# Side-chain substitutions in a minibinder facing two target loops

A loop proline sat at the centre of the site, with a lysine and two phenylalanines of the binder gathered around it. It belonged to the target, a polymerase beta nucleotidyltransferase domain-containing protein from Bacillota, and its partner was a minibinder of 92 residues. Every structure and binding outcome described here was computed, and none was measured.

Target sequence: MNQFGISEELLNSIICILKKNKFVNLAYIFGSRARGDFRANSDIDICIFGELSHIELNLITDKFLELNTPLDFDVVNFEKIKKEEFKKSILRDGVKIYERKNI

Starting binder sequence: PLPRERREGEREAAERAARNRAQLSPASLRLIEEVGEALARLGIPPKLAAKIHDLVVPAIKREHPGISEEVKDFIFLEFFAYYLAARRRLAQ

Folding the sequences together gives this model.
Amino acid sequence: MNQFGISEELLNSIICILKKNKFVNLAYIFGSRARGDFRANSDIDICIFGELSHIELNLITDKFLELNTPLDFDVVNFEKIKKEEFKKSILRDGVKIYERKNI
Amino acid sequence: PLPRERREGEREAAERAARNRAQLSPASLRLIEEVGEALARLGIPPKLAAKIHDLVVPAIKREHPGISEEVKDFIFLEFFAYYLAARRRLAQ
């Protein structure tokens, strides 16, 4: 188990999905799993940075939901977030899990 | 090799698991194992297995009233440890 309370295999699978989508530039885990105050069944909260449509975000979420885990995912696009308080919390507490090189 | 802090974290997690396991009867522990493995044998997908796990927890709570959130976390993790291990064996 890593700092997020998920297996390294699961984390690597998440990163692989992100890496395969060329519109994803950066991704954070946020929320309770980033803060360390999660329960065993807490959702995996992922914030994606990039120029993604609503449809593209939903397709990524669907791939996460097909992974071999009982856990749910909450996937947001940072650039579409309207509440500044929410954006600030992601930047404060979020932990980078993926960054595209040579963009 | 693992960093010292990671190895200490793993030892602490094992000690917490042992304490939490000790709070459950052998019957409750057997239920967690047997249901987890049976769902894997039946090909139940992980999300549905999570819902079935939630139906098992009330029976354990009736036998062990007042269990902490930490013991509930242990039950979830142990159930899915058995379930996922059994799924992995069946995929081979």
């Amino acid at each position: 188990m890593n700092q997020f309370g998920i297996s390294e295999e699961l984390l690597n699978s998440i990163i692989c999905i992100l890496k395969k989508n060329k519109f994803v530039n950066l991704a954070y885990i946020f929320g309770s799993r980033a803060r360390g105050d999660f329960r065993a069944n807490s959702d995996i909260d992922i914030c994606i940075f990039g120029e993604l449509s609503h449809i593209e975000l939903n397709l990524i979420t669907d791939k996460f939901l097909e992974l071999n885990t009982p856990l749910d995912f909450d996937v947001v696009n940072f650039e579409k977030i309207k509440k500044e308080e929410f954006k600030k919390s992601i930047l404060r507490d979020g932990v980078k899990i993926y960054e595209r090189k040579n963009i | 090799p693992l960093p010292r802090e990671r190895r200490e974290g793993e030892r602490e997690a094992a000690e917490r698991a042992a304490r939490n396991r000790a709070q459950l009867s052998p019957a409750s522990l057997r239920l967690i194992e047997e249901v987890g493995e049976a769902l894997a044998r039946l090909g139940i997908p992980p999300k549905l297995a999570a819902k079935i796990h939630d139906l098992v927890v009330p029976a354990i709570k009736r036998e062990h009233p007042g269990i902490s959130e930490e013991v509930k976390d242990f039950i979830f993790l142990e159930f899915f440890a058995y379930y996922l291990a059994a799924r992995r064996r069946l995929a081979q």

In the starting model, binder helix 3 placed Pro46 against target Asn68 and Thr69, while its Lys47 lay on target Pro70 and hydrogen bonded to the backbone of Leu71. From binder helix 4, Phe80 also met Pro70, and Arg87 hydrogen bonded to Asn68. A second target loop, carrying Arg39, Ala40 and Asn41, faced binder Asp73 and Leu77, and binder Phe76 spanned both loops.

Each step made one substitution in the template, meaning the best design up to that point, and was judged against it.

## 1. Asp73 to Trp

Applied to the template, Asp73 to Trp was predicted to disfavor binding strongly. The aspartate on helix 4 had rested against target Arg39 and Ala40, forming a salt bridge with the arginine and a hydrogen bond to the alanine backbone. With tryptophan, the binder could not be placed reliably on the target. A bulky, uncharged ring presumably could not stand in for the compact carboxylate, and Asp73 stayed.

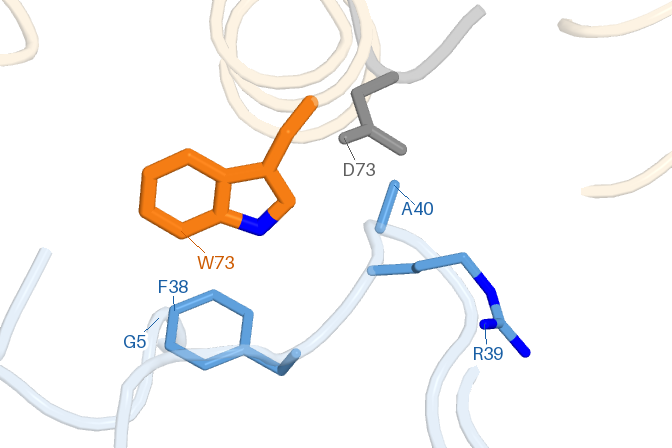
Asp73 to Trp, with the old side chain in gray, the new one in orange, and target Gly5, Phe38, Arg39 and Ala40 in blue. Dashes in these pictures mark polar contacts in a single prediction; some don't hold up in repeat predictions, and the text doesn't count them.

## 2. Pro46 to Thr

The prediction for Pro46 to Thr was a probably neutral change. Proline had packed against target Asn68 and Thr69, whereas threonine hydrogen bonded to Asn68 and lay against Thr69 and Pro70. Binder Arg87 meanwhile lost its own hydrogen bond to Asn68, so gain and loss may have cancelled. The template kept proline.

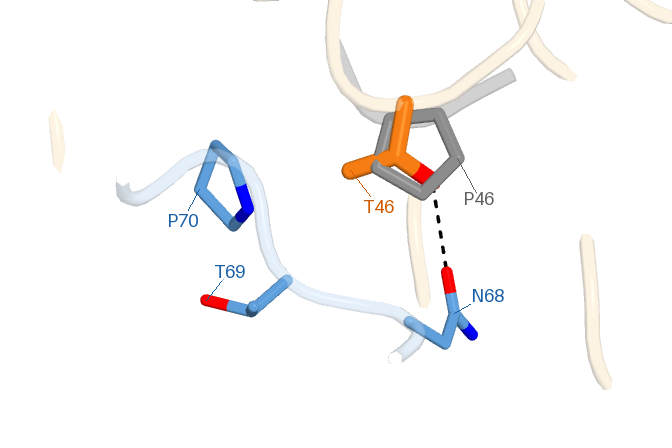
Pro46 to Thr, beside target Asn68, Thr69 and Pro70.

## 3. Asp73 to Gln

With Asp73 changed to Gln, the modelled binder appeared to fall far short of the template. No dependable bound arrangement emerged to replace the aspartate's hold on target Arg39 and Ala40. Glutamine can hydrogen bond, but it is longer and neutral. Together with the tryptophan result, this suggested that the position needed negative charge, short reach or both. The substitution was dropped.

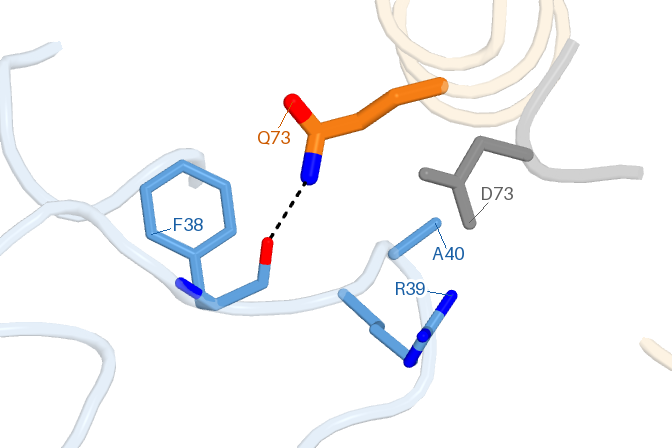
Asp73 to Gln, near target Phe38, Arg39 and Ala40.

## 4. Phe76 to Lys

With Phe76 to Lys, the predicted affinity for the target fell sharply. The phenyl ring had touched target Ala40 and Asn41 on one loop and Pro70 and Leu71 on the other, while the lysine variant had no convincing docked position. A flexible, charged chain was probably a poor replacement for a broad nonpolar surface between the loops. Phe76 was retained.

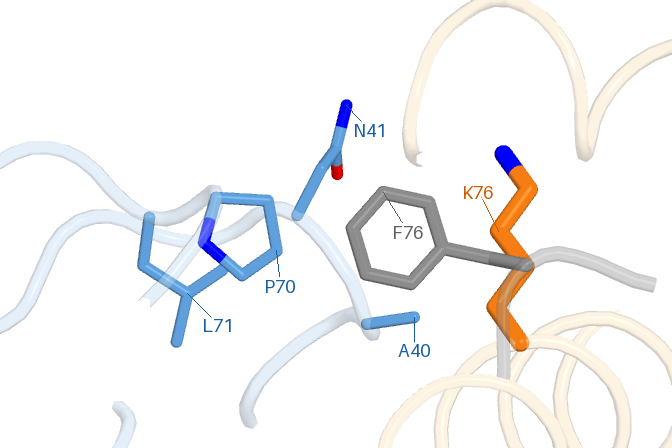
Phe76 to Lys, among target Ala40, Asn41, Pro70 and Leu71.

## 5. Arg87 to Met

For the binder in complex with the target, Arg87 to Met was computed to be a strongly affinity-reducing change. Arginine had hydrogen bonded to target Asn68, and with methionine the complex was too uncertain for contacts to be read. Methionine keeps much of the length but has no side-chain hydrogen bond donor, which pointed to a role for the polar tip. The template was unchanged.

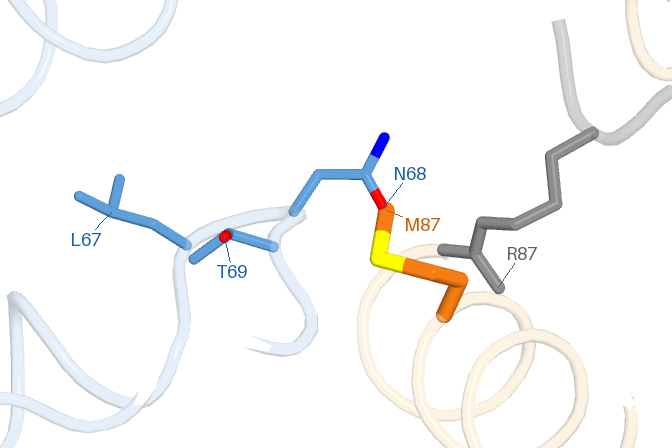
Arg87 to Met, with the variant laid onto the earlier design's pose beside target Leu67, Asn68 and Thr69.

## 6. Glu69 to Asn

With Asn in place of Glu69, predicted binding rose. The glutamate on helix 4 had only grazed target Arg39, whereas asparagine settled against it, and farther along the helix binder Leu84 came into contact with target Asn68. An acid near an arginine might look ideal, but this one had formed no salt bridge to it. Removing the glutamate may have let the helix sit closer. This variant became the template.

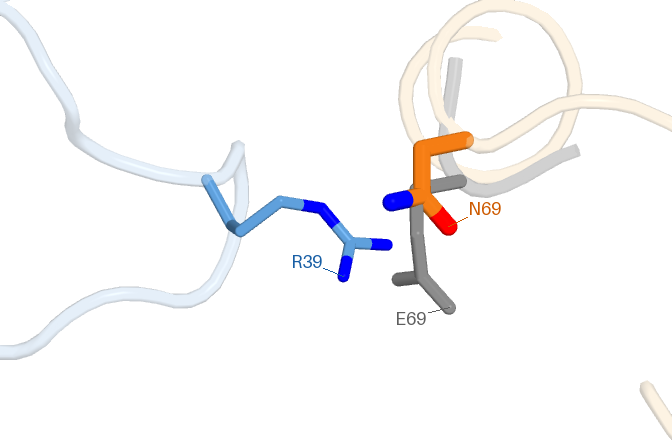
Glu69 to Asn, next to target Arg39.

## 7. Arg87 to Glu

Made in the new template, Arg87 to Glu heavily disfavored binding in the prediction. Glutamate still hydrogen bonded to target Asn68, but binder Leu84 lost its contact with that residue. A hydrogen bond alone was evidently not enough, and the negative charge or the lack of a donor group may have been the cost. The substitution was not kept.

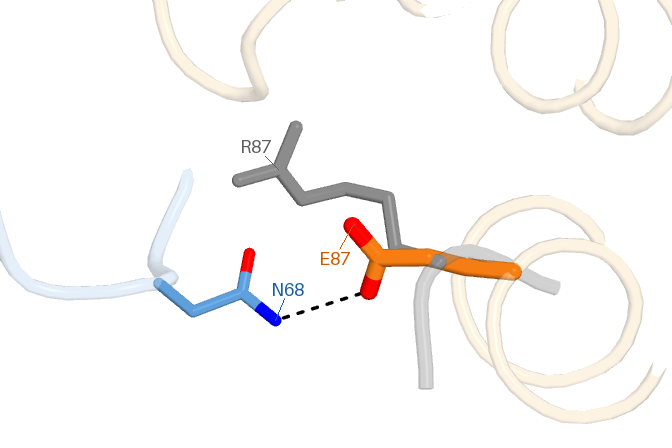
Arg87 to Glu, facing target Asn68.

## 8. Leu84 to Phe

Leu84 to Phe was modelled as probably a better binder. On helix 4, leucine had reached only target Asn68, while phenylalanine covered Pro70 as well. Elsewhere, binder Pro46 gained contact with target Pro70, binder Lys47 met target Leu65, and binder Asn69 hydrogen bonded to target Arg39. Aromatic rings pack well against proline, and the closer fit seemed to outweigh a lost salt bridge between binder Arg88 and target Glu9. Phe84 was carried forward.

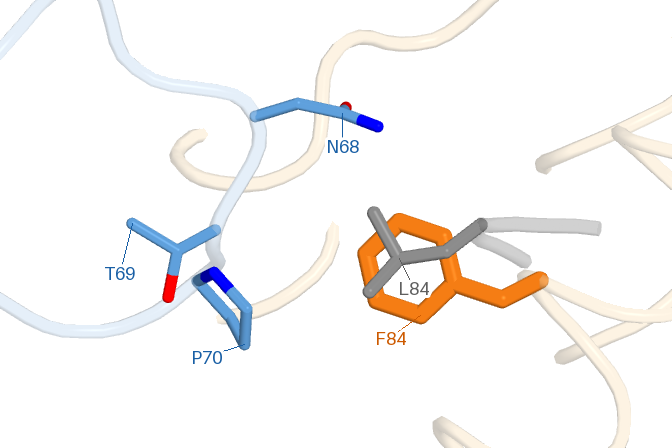
Leu84 to Phe, alongside target Asn68, Thr69 and Pro70.

## 9. Phe80 to Tyr

With Tyr replacing Phe80, the binder was predicted to underperform the template by a wide margin. Both rings lay against target Pro70, so the contacts did not explain the drop. The added hydroxyl may have lacked room or a polar partner. The template kept Phe80.

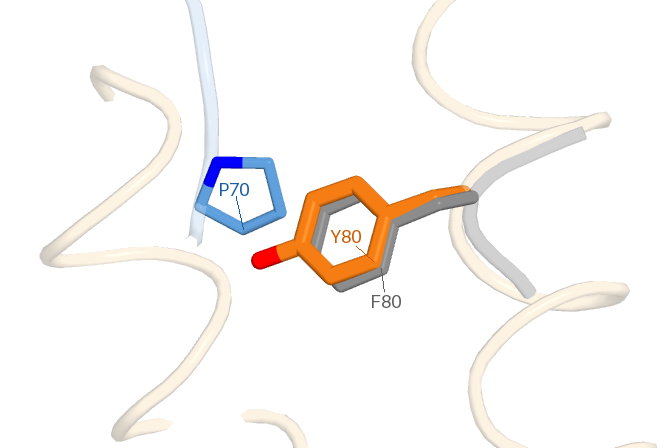
Phe80 to Tyr, beside target Pro70.

## 10. Asn69 to Ala

With Asn69 to Ala, the computed affinity stayed about where it was. Asparagine had packed against target Arg39 and hydrogen bonded to it, while alanine hardly reached it. Those contacts therefore seemed to be worth little, and the gain in step 6 may have come mainly from removing glutamate. Asn69 remained.

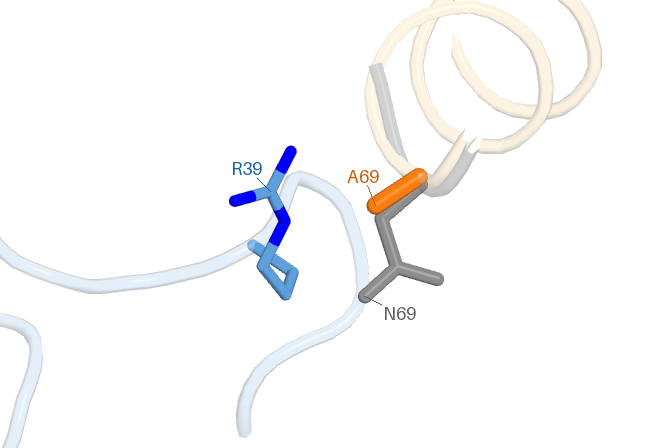
Asn69 to Ala, near target Arg39.

## 11. Arg87 to Gln

In the modelled complex, Arg87 to Gln was an affinity-enhancing change. Both side chains hydrogen bonded to target Asn68, so the contacts alone did not account for the gain. Glutamine, like arginine and unlike methionine or glutamate, can donate a hydrogen bond, and it may have done so at less cost from a shorter, uncharged chain. Gln87 entered the template.

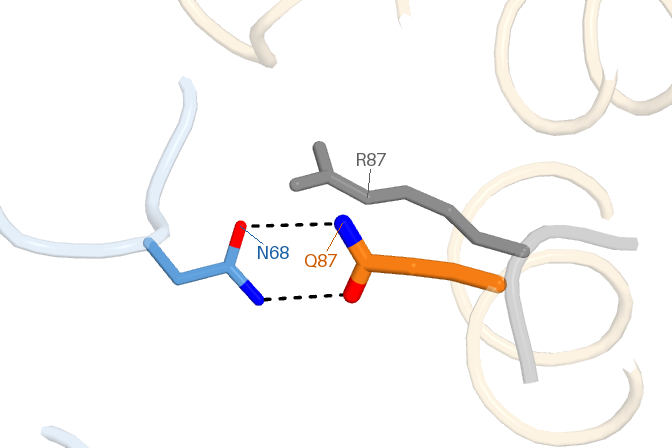
Arg87 to Gln, next to target Asn68.

## 12. Phe80 to Ile

With Ile in place of Phe80, predicted binding fell steeply. Isoleucine still touched target Pro70, but binder Pro46 no longer did. Since neither a branched aliphatic chain nor tyrosine had served here, the position seemed to need a flat ring with no polar addition. The substitution was discarded.

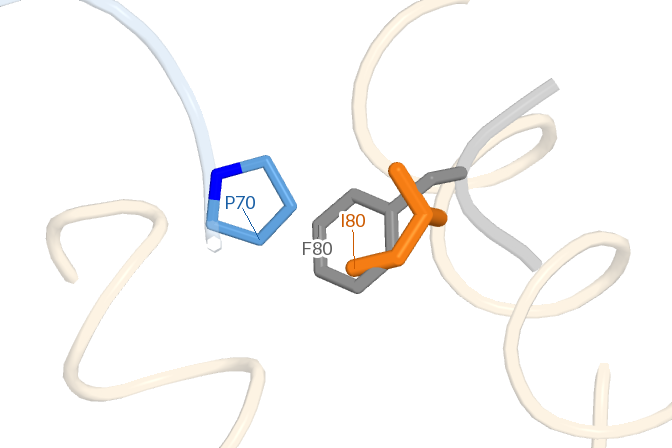
Phe80 to Ile, facing target Pro70.

## 13. Leu2 to Ser

Applied to the template, Leu2 to Ser was predicted to be binding-neutral. The position lay in a loop at the binder's N terminus, where neither residue made lasting contact with the target. Binder Lys47 picked up a contact with target Asp72, without evident benefit. Leu2 was left in place.

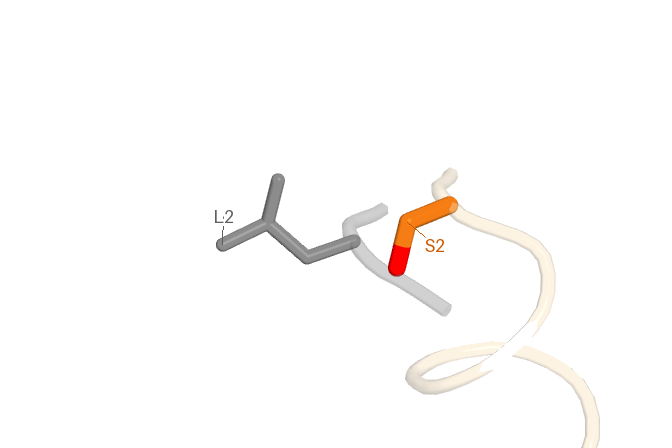
Leu2 to Ser, with no target residue close enough to be drawn.

## 14. Asn69 to Trp

The computed verdict on Asn69 to Trp was a probably neutral change. Tryptophan leaned on target Arg39, as asparagine did in this template. With both alanine and tryptophan tolerated, size appeared to matter little, perhaps because the position lay at the rim of the interface. The template kept asparagine.

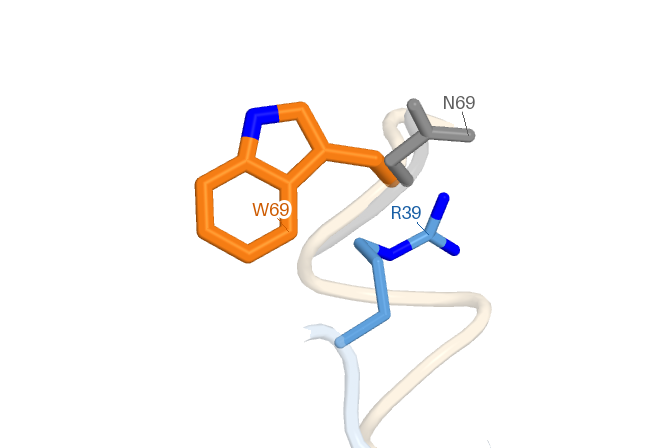
Asn69 to Trp, beside target Arg39.

## 15. Ala17 to Leu

With Ala17 changed to Leu, the modelled binder appeared to match the template. Neither side chain at this helix 1 position consistently touched the target, so the extra nonpolar surface presumably added nothing to the interface. Ala17 stayed.

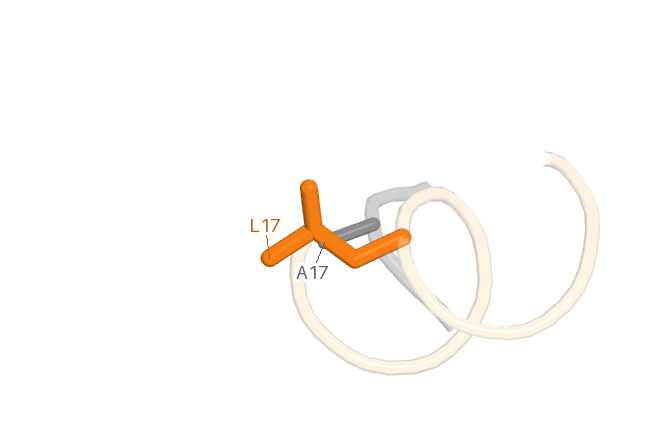
Ala17 to Leu, with no target residue within drawing range.

## 16. Pro46 to Asn

With Pro46 to Asn, the expected affinity fell. Proline had by now been resting on target Asn68, Thr69 and Pro70. Asparagine hydrogen bonded to Asn68 and still met Thr69 and Pro70, but binder Lys47 lost its packing against target Leu65. Threonine had made similar contacts without penalty in an earlier template, so the cost may have reflected asparagine's shape or the disturbance of Lys47. Pro46 was retained.

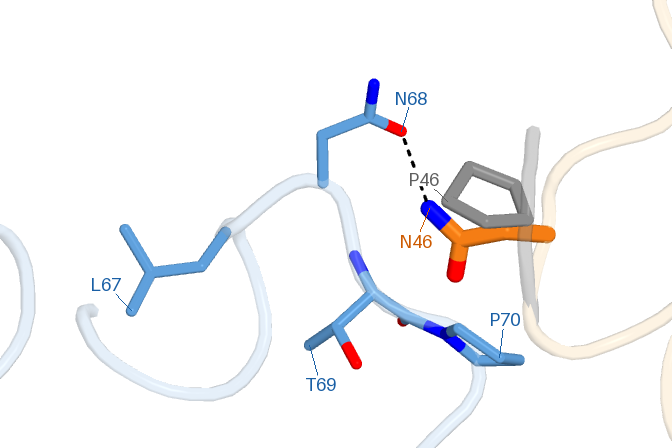
Pro46 to Asn, along target Leu67, Asn68, Thr69 and Pro70.

## 17. Leu77 to Ile

For the complex, Leu77 to Ile was predicted to be an affinity-neutral change. Both isomers packed against target Ala40 from helix 4, which suggested that this small nonpolar contact was insensitive to where the chain branched. Leucine was kept.

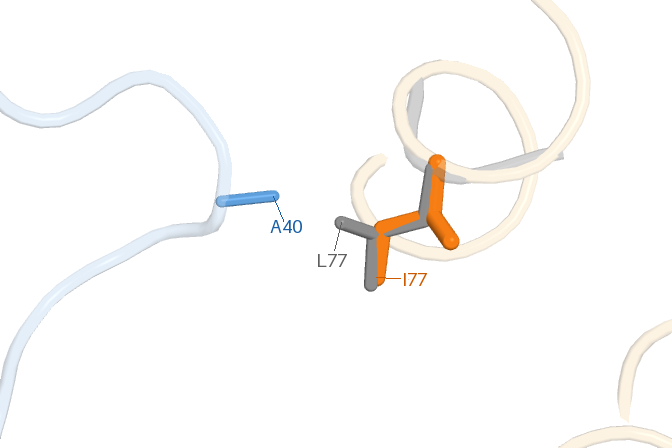
Leu77 to Ile, next to target Ala40.

## 18. Phe84 to Val

With Val in place of Phe84, modelled binding fell a long way. The ring had covered target Asn68 and Pro70, whereas valine only brushed Asn68, and binder Pro46 and Lys47 both lost contact with Pro70. New contacts of binder Lys47 with target Asp72 and binder Phe80 with target Thr69 did not compensate. As with leucine, the smaller side chain probably lacked the reach to enclose the proline. Phe84 stayed.

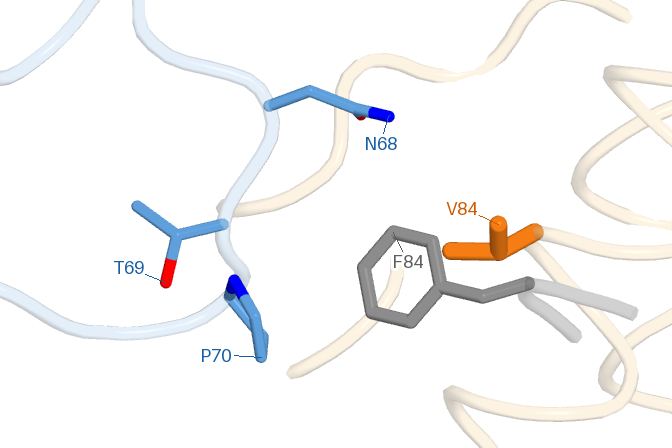
Phe84 to Val, near target Asn68, Thr69 and Pro70.

## The final design and the target's preferences

The best design was the template formed in step 11, carrying Glu69 to Asn, Leu84 to Phe and Arg87 to Gln. It was predicted to bind far better than the starting design, and its interface was modelled with confidence.

Final binder sequence: PLPRERREGEREAAERAARNRAQLSPASLRLIEEVGEALARLGIPPKLAAKIHDLVVPAIKREHPGISNEVKDFIFLEFFAYYFAAQRRLAQ

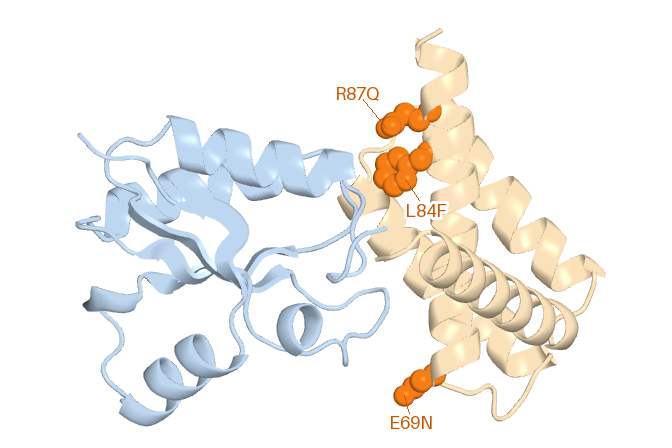
The whole final complex, with the target in pale blue, the binder in pale orange, and the side chains that differ from the start as orange spheres.

The predictions favored a binder that surrounded target Pro70 with phenylalanines at positions 76, 80 and 84. Binder Pro46 and Lys47 completed the enclosure, with the lysine hydrogen bonding to the target backbone at Leu65, Thr69 and Leu71. On either side of this core they favored specific polar residues: aspartate at binder position 73 for target Arg39 and the Ala40 backbone, and neutral glutamine at 87 for target Asn68. Binder position 77 accepted leucine or isoleucine, position 69 took uncharged residues of very different sizes, and the substitutions away from the interface made little difference.

The predictions disfavored glutamate at binder position 69 and asparagine at 46. They weighed most heavily against tryptophan or glutamine at 73, methionine or glutamate at 87, and disruption of the aromatic core by lysine at 76, tyrosine or isoleucine at 80, or valine at 84.